Interviewer: We start with a 63-residue minibinder against the ribonuclease VapC from Brucella.

The target sequence is: MYIDASAIVAIIIDEQDAAHLLTKLKQSAKPIYYSPVTFFEASVSIARQYANDTVGPQAPIAPEHIQNAQRLVEQLLKTLNAREVTVAAKTGRIAVETAATYGKVVAHPARLNMGDCFVYACTKELRIPLLCKGNDFPQTDIELA

The starting design is: MTEEEEEEREERMLRQTMEHMIDIFLLFFDDDEDDELLEEILEDIEEFAESFIRRLARRRRRR

In silico complex, binder last:
Amino acid sequence: MYIDASAIVAIIIDEQDAAHLLTKLKQSAKPIYYSPVTFFEASVSIARQYANDTVGPQAPIAPEHIQNAQRLVEQLLKTLNAREVTVAAKTGRIAVETAATYGKVVAHPARLNMGDCFVYACTKELRIPLLCKGNDFPQTDIELA
Amino acid sequence: MTEEEEEEREERMLRQTMEHMIDIFLLFFDDDEDDELLEEILEDIEEFAESFIRRLARRRRRR
């Protein structure tokens, strides 16, 4: 399965869904995949969450909090024995097509942002289900894990 | 929010996150598997904790 940043963040900050997501990962017989785009989004999102919970929303993120979040994401991905996939030029073209179909920029109910469009593209290229949280991807035709 | 309140929240979140990451690792770890992975994860936890301790030391020196 491909692991989205929304699932990585939920697991690391121990959100209500963390146990459910971990159960799905533990039961997976196939490798866990991610991309550099997912790694970036998860790292910055965790750091944003830390800033929101300690200083408040809108506060700037301290650079060392991004570095710490990066280490946490690396630890989780190592624990999962996850495999990094390459984001190639074809992936970018599929991501643009995804934005036109499901993107926030076209006001689609799925509201996929740039990172989501790349996740959709990677997942489609690998023909694997997506592990994610929230209501955005369920409003697309993607296979959910 | 005061600087002390921010520091307390950061310490609590760090501690909870570290304990949680250890629990996740133990969920996937078998006792007869990859010792190199275990060592890497333990080193990362130690570096994370040291970074926090150095930040607290810097803040105390400014006062």

How does it sit?

Designer: Two binder helices lie against a mostly helical surface. On the first, Met21, Ile24 and Phe28 cover a hydrophobic stretch that includes target Ile12, Leu22, Leu76 and Leu80. The second rests Phe48 on target Asn68 and Leu72 and forms salt bridges with target Glu64 and Lys78. All the structures and outcomes we discuss are model predictions, untested by experiment.

Interviewer: What happens with the binder mutations F25L and R55Q?

Designer: Binder Phe25 lies against target Thr79, and binder Arg55 pairs with target Glu64. With both replaced, predicted binding is improved, making this the running best. Leucine and glutamine touch the same partners, though the salt bridge goes, and binder Glu40 gains one with target Lys78. The smaller leucine may let its neighbours settle, but neither mutation is tested alone.

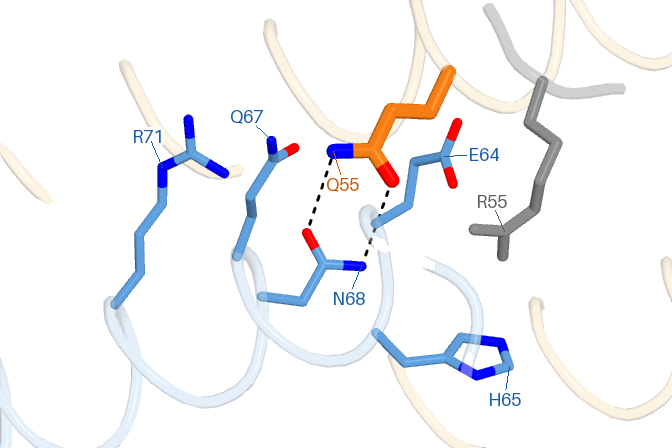
R55Q near target Glu64 and Asn68, with the old side chain gray, the new one orange and target residues blue. Each close-up shows one of several predicted models, with close polar atoms joined by dashes; a bond that most other predictions lack is treated as absent in the text.

Interviewer: And adding M13R and T17L?

Designer: Binder Met13 touches target Tyr50 and Asp53, while binder Thr17 hydrogen-bonds to that tyrosine and touches target Leu72. The design comes out ahead in the prediction, and both mutations stay. The arginine forms a salt bridge with Asp53 and a hydrogen bond to the backbone of target Ile13, while the leucine keeps the Leu72 contact. Each probably suits its surroundings, one charged and the other hydrophobic.

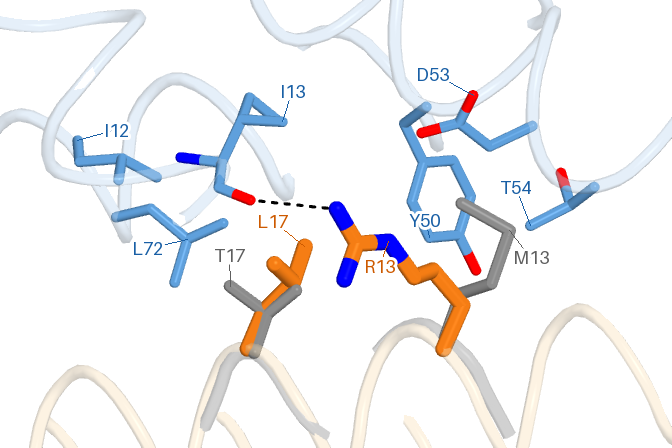
M13R and T17L among target Ile13, Tyr50, Asp53 and Leu72.

Interviewer: What about L27F, F28L and D30S?

Designer: Binder Leu27 touches target Leu22 and Lys26, binder Phe28 spans those plus target Leu25, Thr79 and Leu80, and binder Asp30 has no lasting partner. Predicted binding is reduced, so the running best stands. The serine hydrogen-bonds to Lys26, but the new Leu28 misses target Leu25 and Lys26, suggesting that this spot needs a larger side chain.

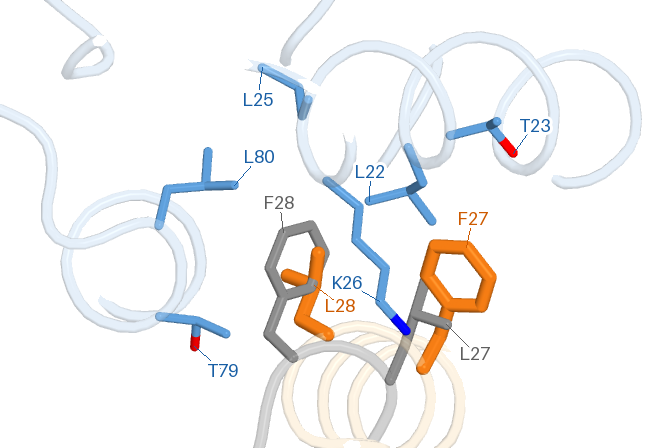
F28L and L27F beside target Leu22, Leu25, Lys26 and Leu80.

Interviewer: How do E10S and I45E fare?

Designer: Binder Glu10 hydrogen-bonds to target Tyr50 and His65, and binder Ile45 grazes target Gln75. This design is far less likely to bind, by the model, and is dropped. It has no reliable placement, so I can only infer that serine is too short for glutamate's contacts, or that position 45 tolerates charge poorly.

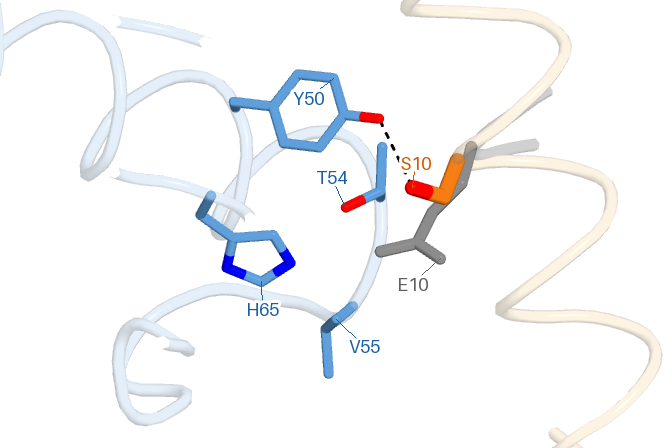
E10S with target Tyr50, Thr54 and His65.

Interviewer: What do M21I, I24N and F48Y do?

Designer: The methionine touches target Gln75 and Leu76, the isoleucine target Leu22, and the phenylalanine target Asn68, Arg71 and Leu72. The design falls far behind the running best in the prediction, and its position is uncertain. Polar asparagine facing a leucine could be costly, though any of the three may contribute.

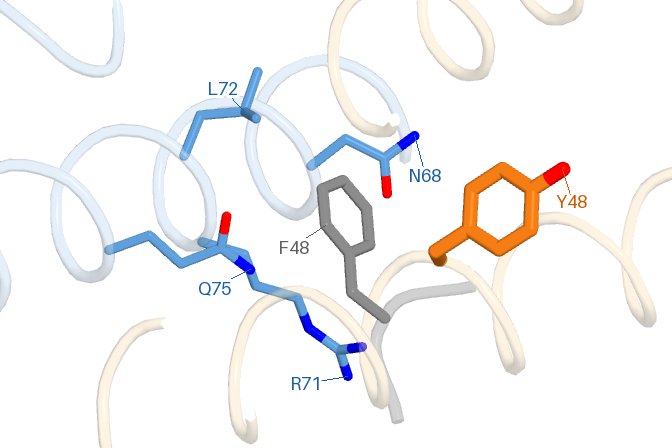
F48Y, laid onto the earlier design's pose, near target Asn68, Arg71 and Leu72.

Interviewer: And R13D with L37F?

Designer: Binder Arg13 holds the salt bridge to target Asp53, while binder Leu37 just brushes target Lys78. Predicted binding is greatly reduced, and neither is kept. The model cannot place the binder with confidence. Aspartate would face a like charge, a plausible cause, though the phenylalanine's part is unknown.

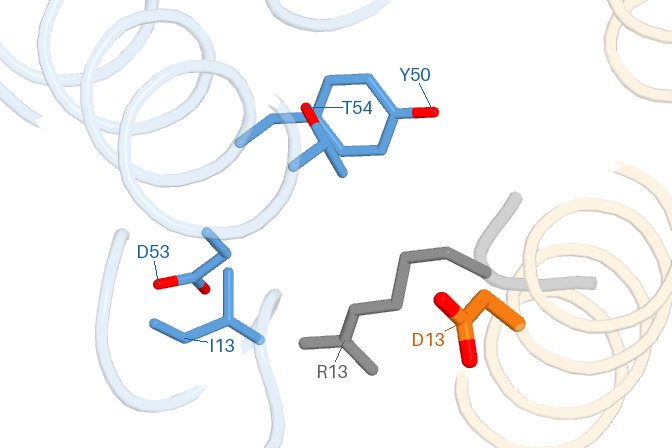
R13D near target Ile13, Tyr50 and Asp53.

Interviewer: What comes of H20N and S51D?

Designer: Binder His20 hydrogen-bonds to the backbone of target Ile11, and binder Ser51 hardly reaches target Arg71. The model rates this design more likely to bind, so it becomes the running best. The asparagine bonds to the backbones of both target Ile11 and Ile12, and the aspartate forms a salt bridge with Arg71. Either polar match could explain the gain.

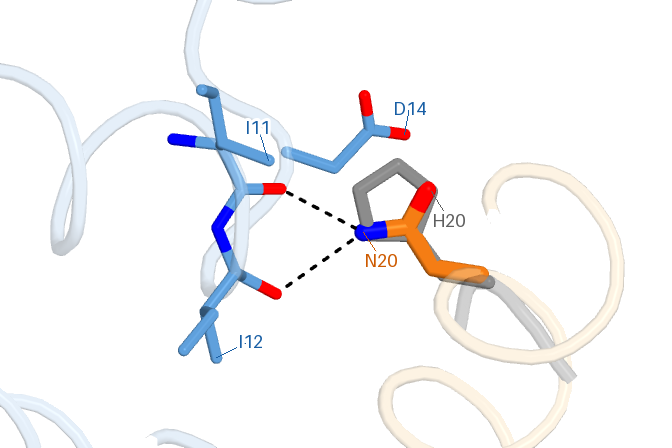
H20N beside target Ile11, Ile12 and Asp14.

Interviewer: How about E10L and I45N?

Designer: Binder Glu10 still bonds to target Tyr50 and His65, with binder Ile45 at the edge of target Gln75. The design comes out far behind in the prediction and is set aside. No dependable pose emerges. Leucine cannot make glutamate's side-chain hydrogen bonds, but position 45 again turns polar too, so the causes remain entangled.

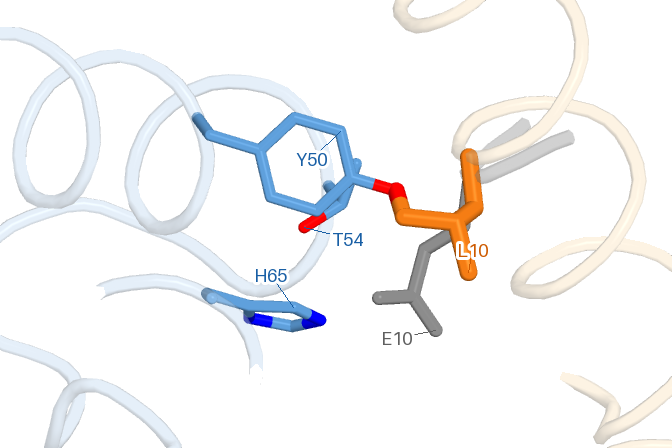
E10L with target Tyr50, Thr54 and His65.

Interviewer: What about E6I, L37R and I41L?

Designer: Binder Glu6 rests on target Val55. Binder Ile41 touches target Lys78, as does binder Leu37, faintly. Predicted binding is improved, and all three carry forward. The new isoleucine offers Val55 a hydrophobic partner, the arginine hydrogen-bonds to the Lys78 backbone, and the new leucine's backbone bonds to target Gln75. The benefit may be shared among them.

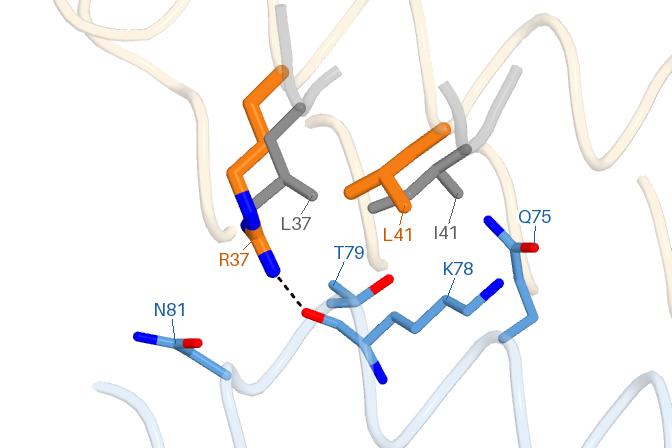
I41L and L37R near target Gln75, Lys78 and Thr79.

Interviewer: And L25V with L27F?

Designer: Binder Leu25 sits on target Thr79, and binder Leu27 on target Leu22 and Lys26. Predicted binding is essentially unchanged, so the running best stays. Those contacts persist, and the phenylalanine also reaches target Thr23 without evident benefit. This hints that the earlier setback involving L27F owes more to F28L or D30S.

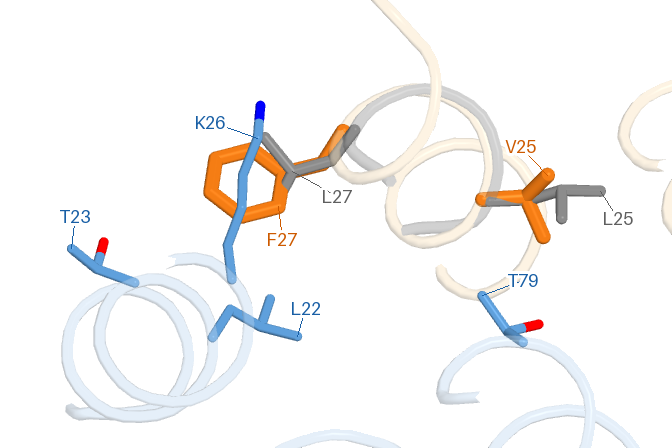
L27F and L25V with target Leu22, Thr23, Lys26 and Thr79.

Interviewer: What happens with L41E, D44E and D51P?

Designer: Binder Leu41 touches target Gln75 and Lys78, while binder Asp44 and Asp51 pair with target Lys78 and Arg71. The model finds this design much less likely to bind, and it is discarded. Both glutamates make polar contacts, but proline loses the Arg71 bridge. Lacking a backbone amide hydrogen, it may also disturb the helix.

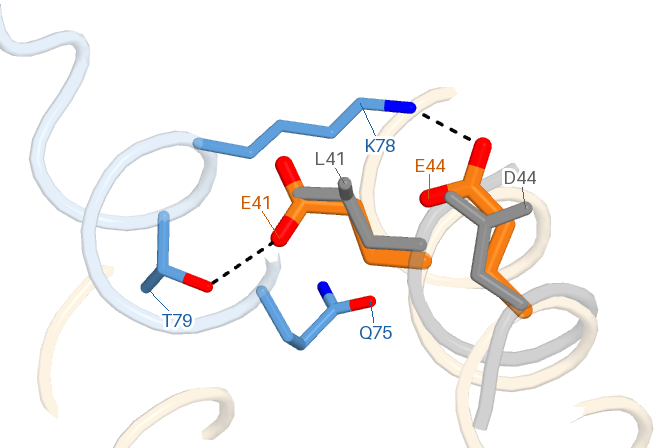
L41E and D44E beside target Gln75, Lys78 and Thr79.

Interviewer: How do E10I, L25N and L41F fare?

Designer: The glutamate bonds to target Tyr50, and the leucines lie against target Thr79 and Lys78. Predicted binding is sharply reduced, leaving the running best in place. There is no trustworthy pose to inspect. Every design replacing binder Glu10 has fared poorly, here with Ile45 intact, which suggests it matters, although other mutations always accompany it.

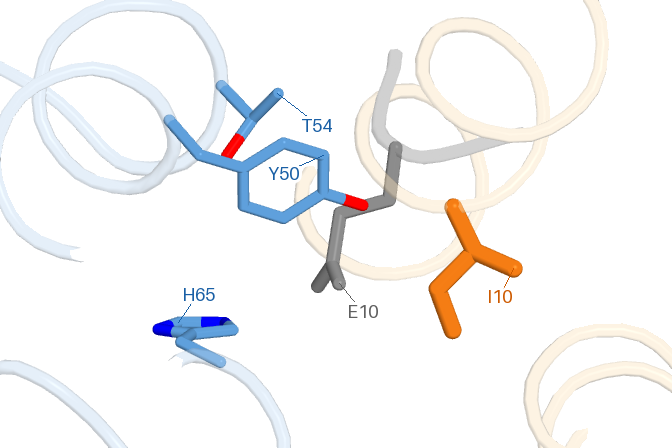
E10I, laid onto the earlier design's pose, near target Tyr50, Thr54 and His65.

Interviewer: What about R13Y and N20D?

Designer: Binder Arg13 pairs with target Asp53, and binder Asn20 bonds to the target backbone at Ile11 and Ile12. In the prediction this lands far behind, and neither is retained. The binder shifts, with the tyrosine bonding to target Asn68 and the aspartate to target Tyr50. Losing the positive charge and asparagine's hydrogen-bond donor probably removes anchors for the original pose.

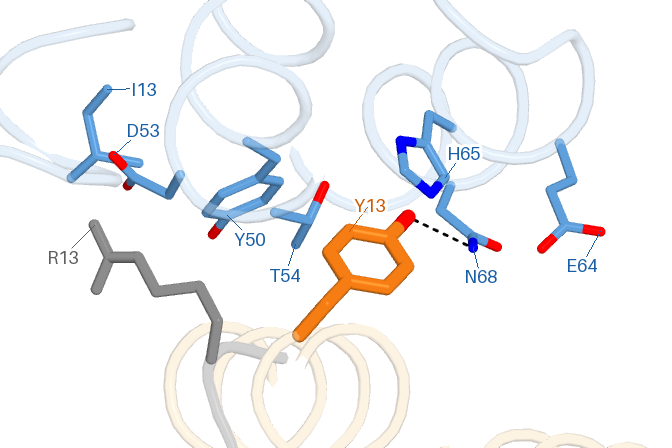
R13Y among target Tyr50, Asp53, His65 and Asn68.

Interviewer: And I24L, E47S and F52M?

Designer: Binder Ile24 lies against target Leu22. The glutamate only skims target Arg71, and the phenylalanine target Tyr50 and Asn68. Predicted binding is greatly reduced, so the running best holds. Leucine keeps the Leu22 contact, the other two find no stable partner, and some first-helix contacts disappear. The local changes do not explain so large a drop.

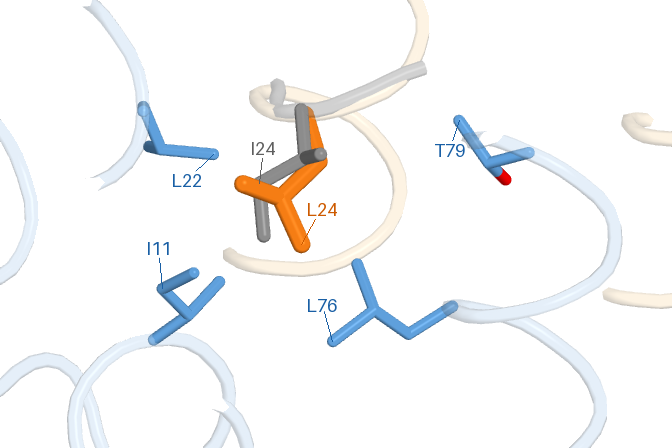
I24L near target Ile11, Leu22 and Leu76.

Interviewer: What do E47P and F48Y do?

Designer: Binder Glu47 lightly touches target Arg71, while binder Phe48 covers target Asn68, Arg71 and Leu72. This design is far less likely to bind, by the model, and is not kept. Tyrosine retains only Arg71, and proline has no steady contact. Proline may distort the helix, or the added hydroxyl may fit poorly.

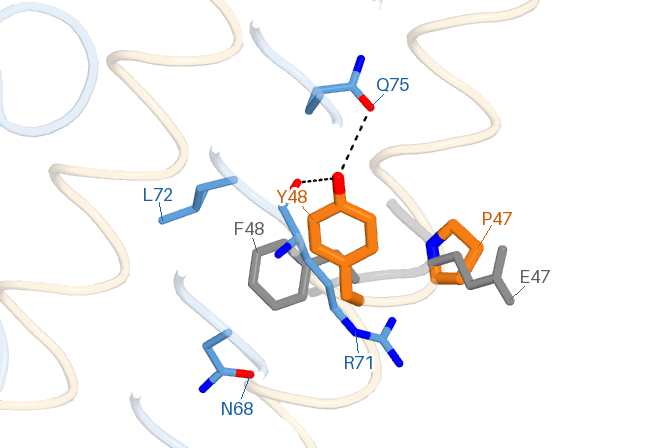
F48Y and E47P beside target Asn68, Arg71 and Leu72.

Interviewer: How about E7L, L14G and L25V?

Designer: Binder Glu7 has no regular partner, binder Leu14 grazes target Tyr50 and Leu72, and binder Leu25 touches target Thr79. The design comes out ahead in the prediction and becomes the running best. The new leucine stays off the target, glycine just brushes Tyr50, and valine keeps Thr79. Binder Glu40 gains a bridge to target Lys78, and binder Leu41 reaches Thr79. The mutated residues' own contacts leave the gain unexplained.

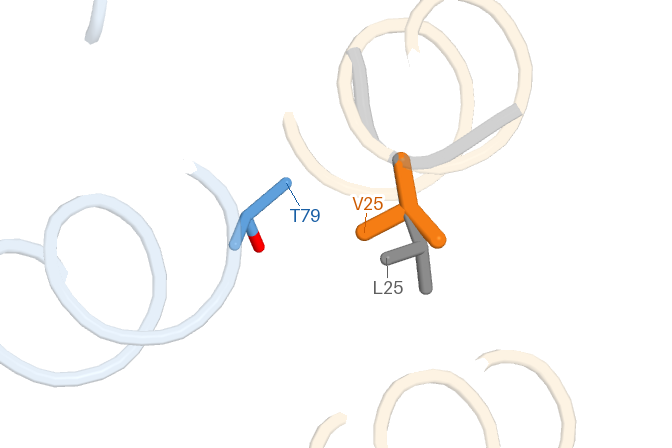
L25V beside target Thr79.

Interviewer: Which design is best overall?

Designer: That one, with predicted binding greatly improved over the start and a confidently modelled interface. It carries E6I, E7L, M13R, L14G, T17L, H20N, F25V, L37R, I41L, S51D and R55Q.

Its sequence is: MTEEEILEREERRGRQLMENMIDIVLLFFDDDEDDERLEELLEDIEEFAEDFIRQLARRRRRR

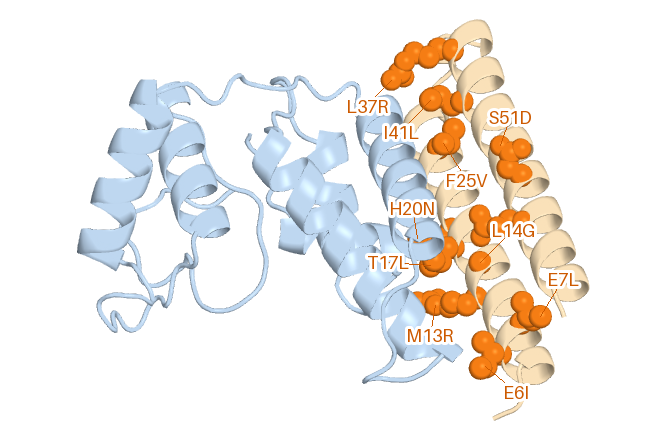
The final complex, with the target pale blue, the binder pale orange and side chains that differ from the start as orange spheres.

Interviewer: What does this target want from a binder?

Designer: The predictions favor a hydrophobic strip of binder Leu17, Met21, Ile24, Phe28 and Phe48 over the target's leucines and isoleucines, with leucine or valine sufficient at position 25 and leucine at 41. They also favor matched polar groups around it: binder Glu10 at target Tyr50 and His65, binder Arg13 at target Asp53, and binder Asn20 and Arg37 bonding to the target backbone. Acidic side chains at binder positions 40, 44 and 51 suit target Lys78 and Arg71.

They disfavor replacing binder Glu10 or Arg13, shrinking Phe28, placing tyrosine at 48, making 24 or 45 polar, and putting proline in the second helix. Because these mutations come in groups, each warning is an inference.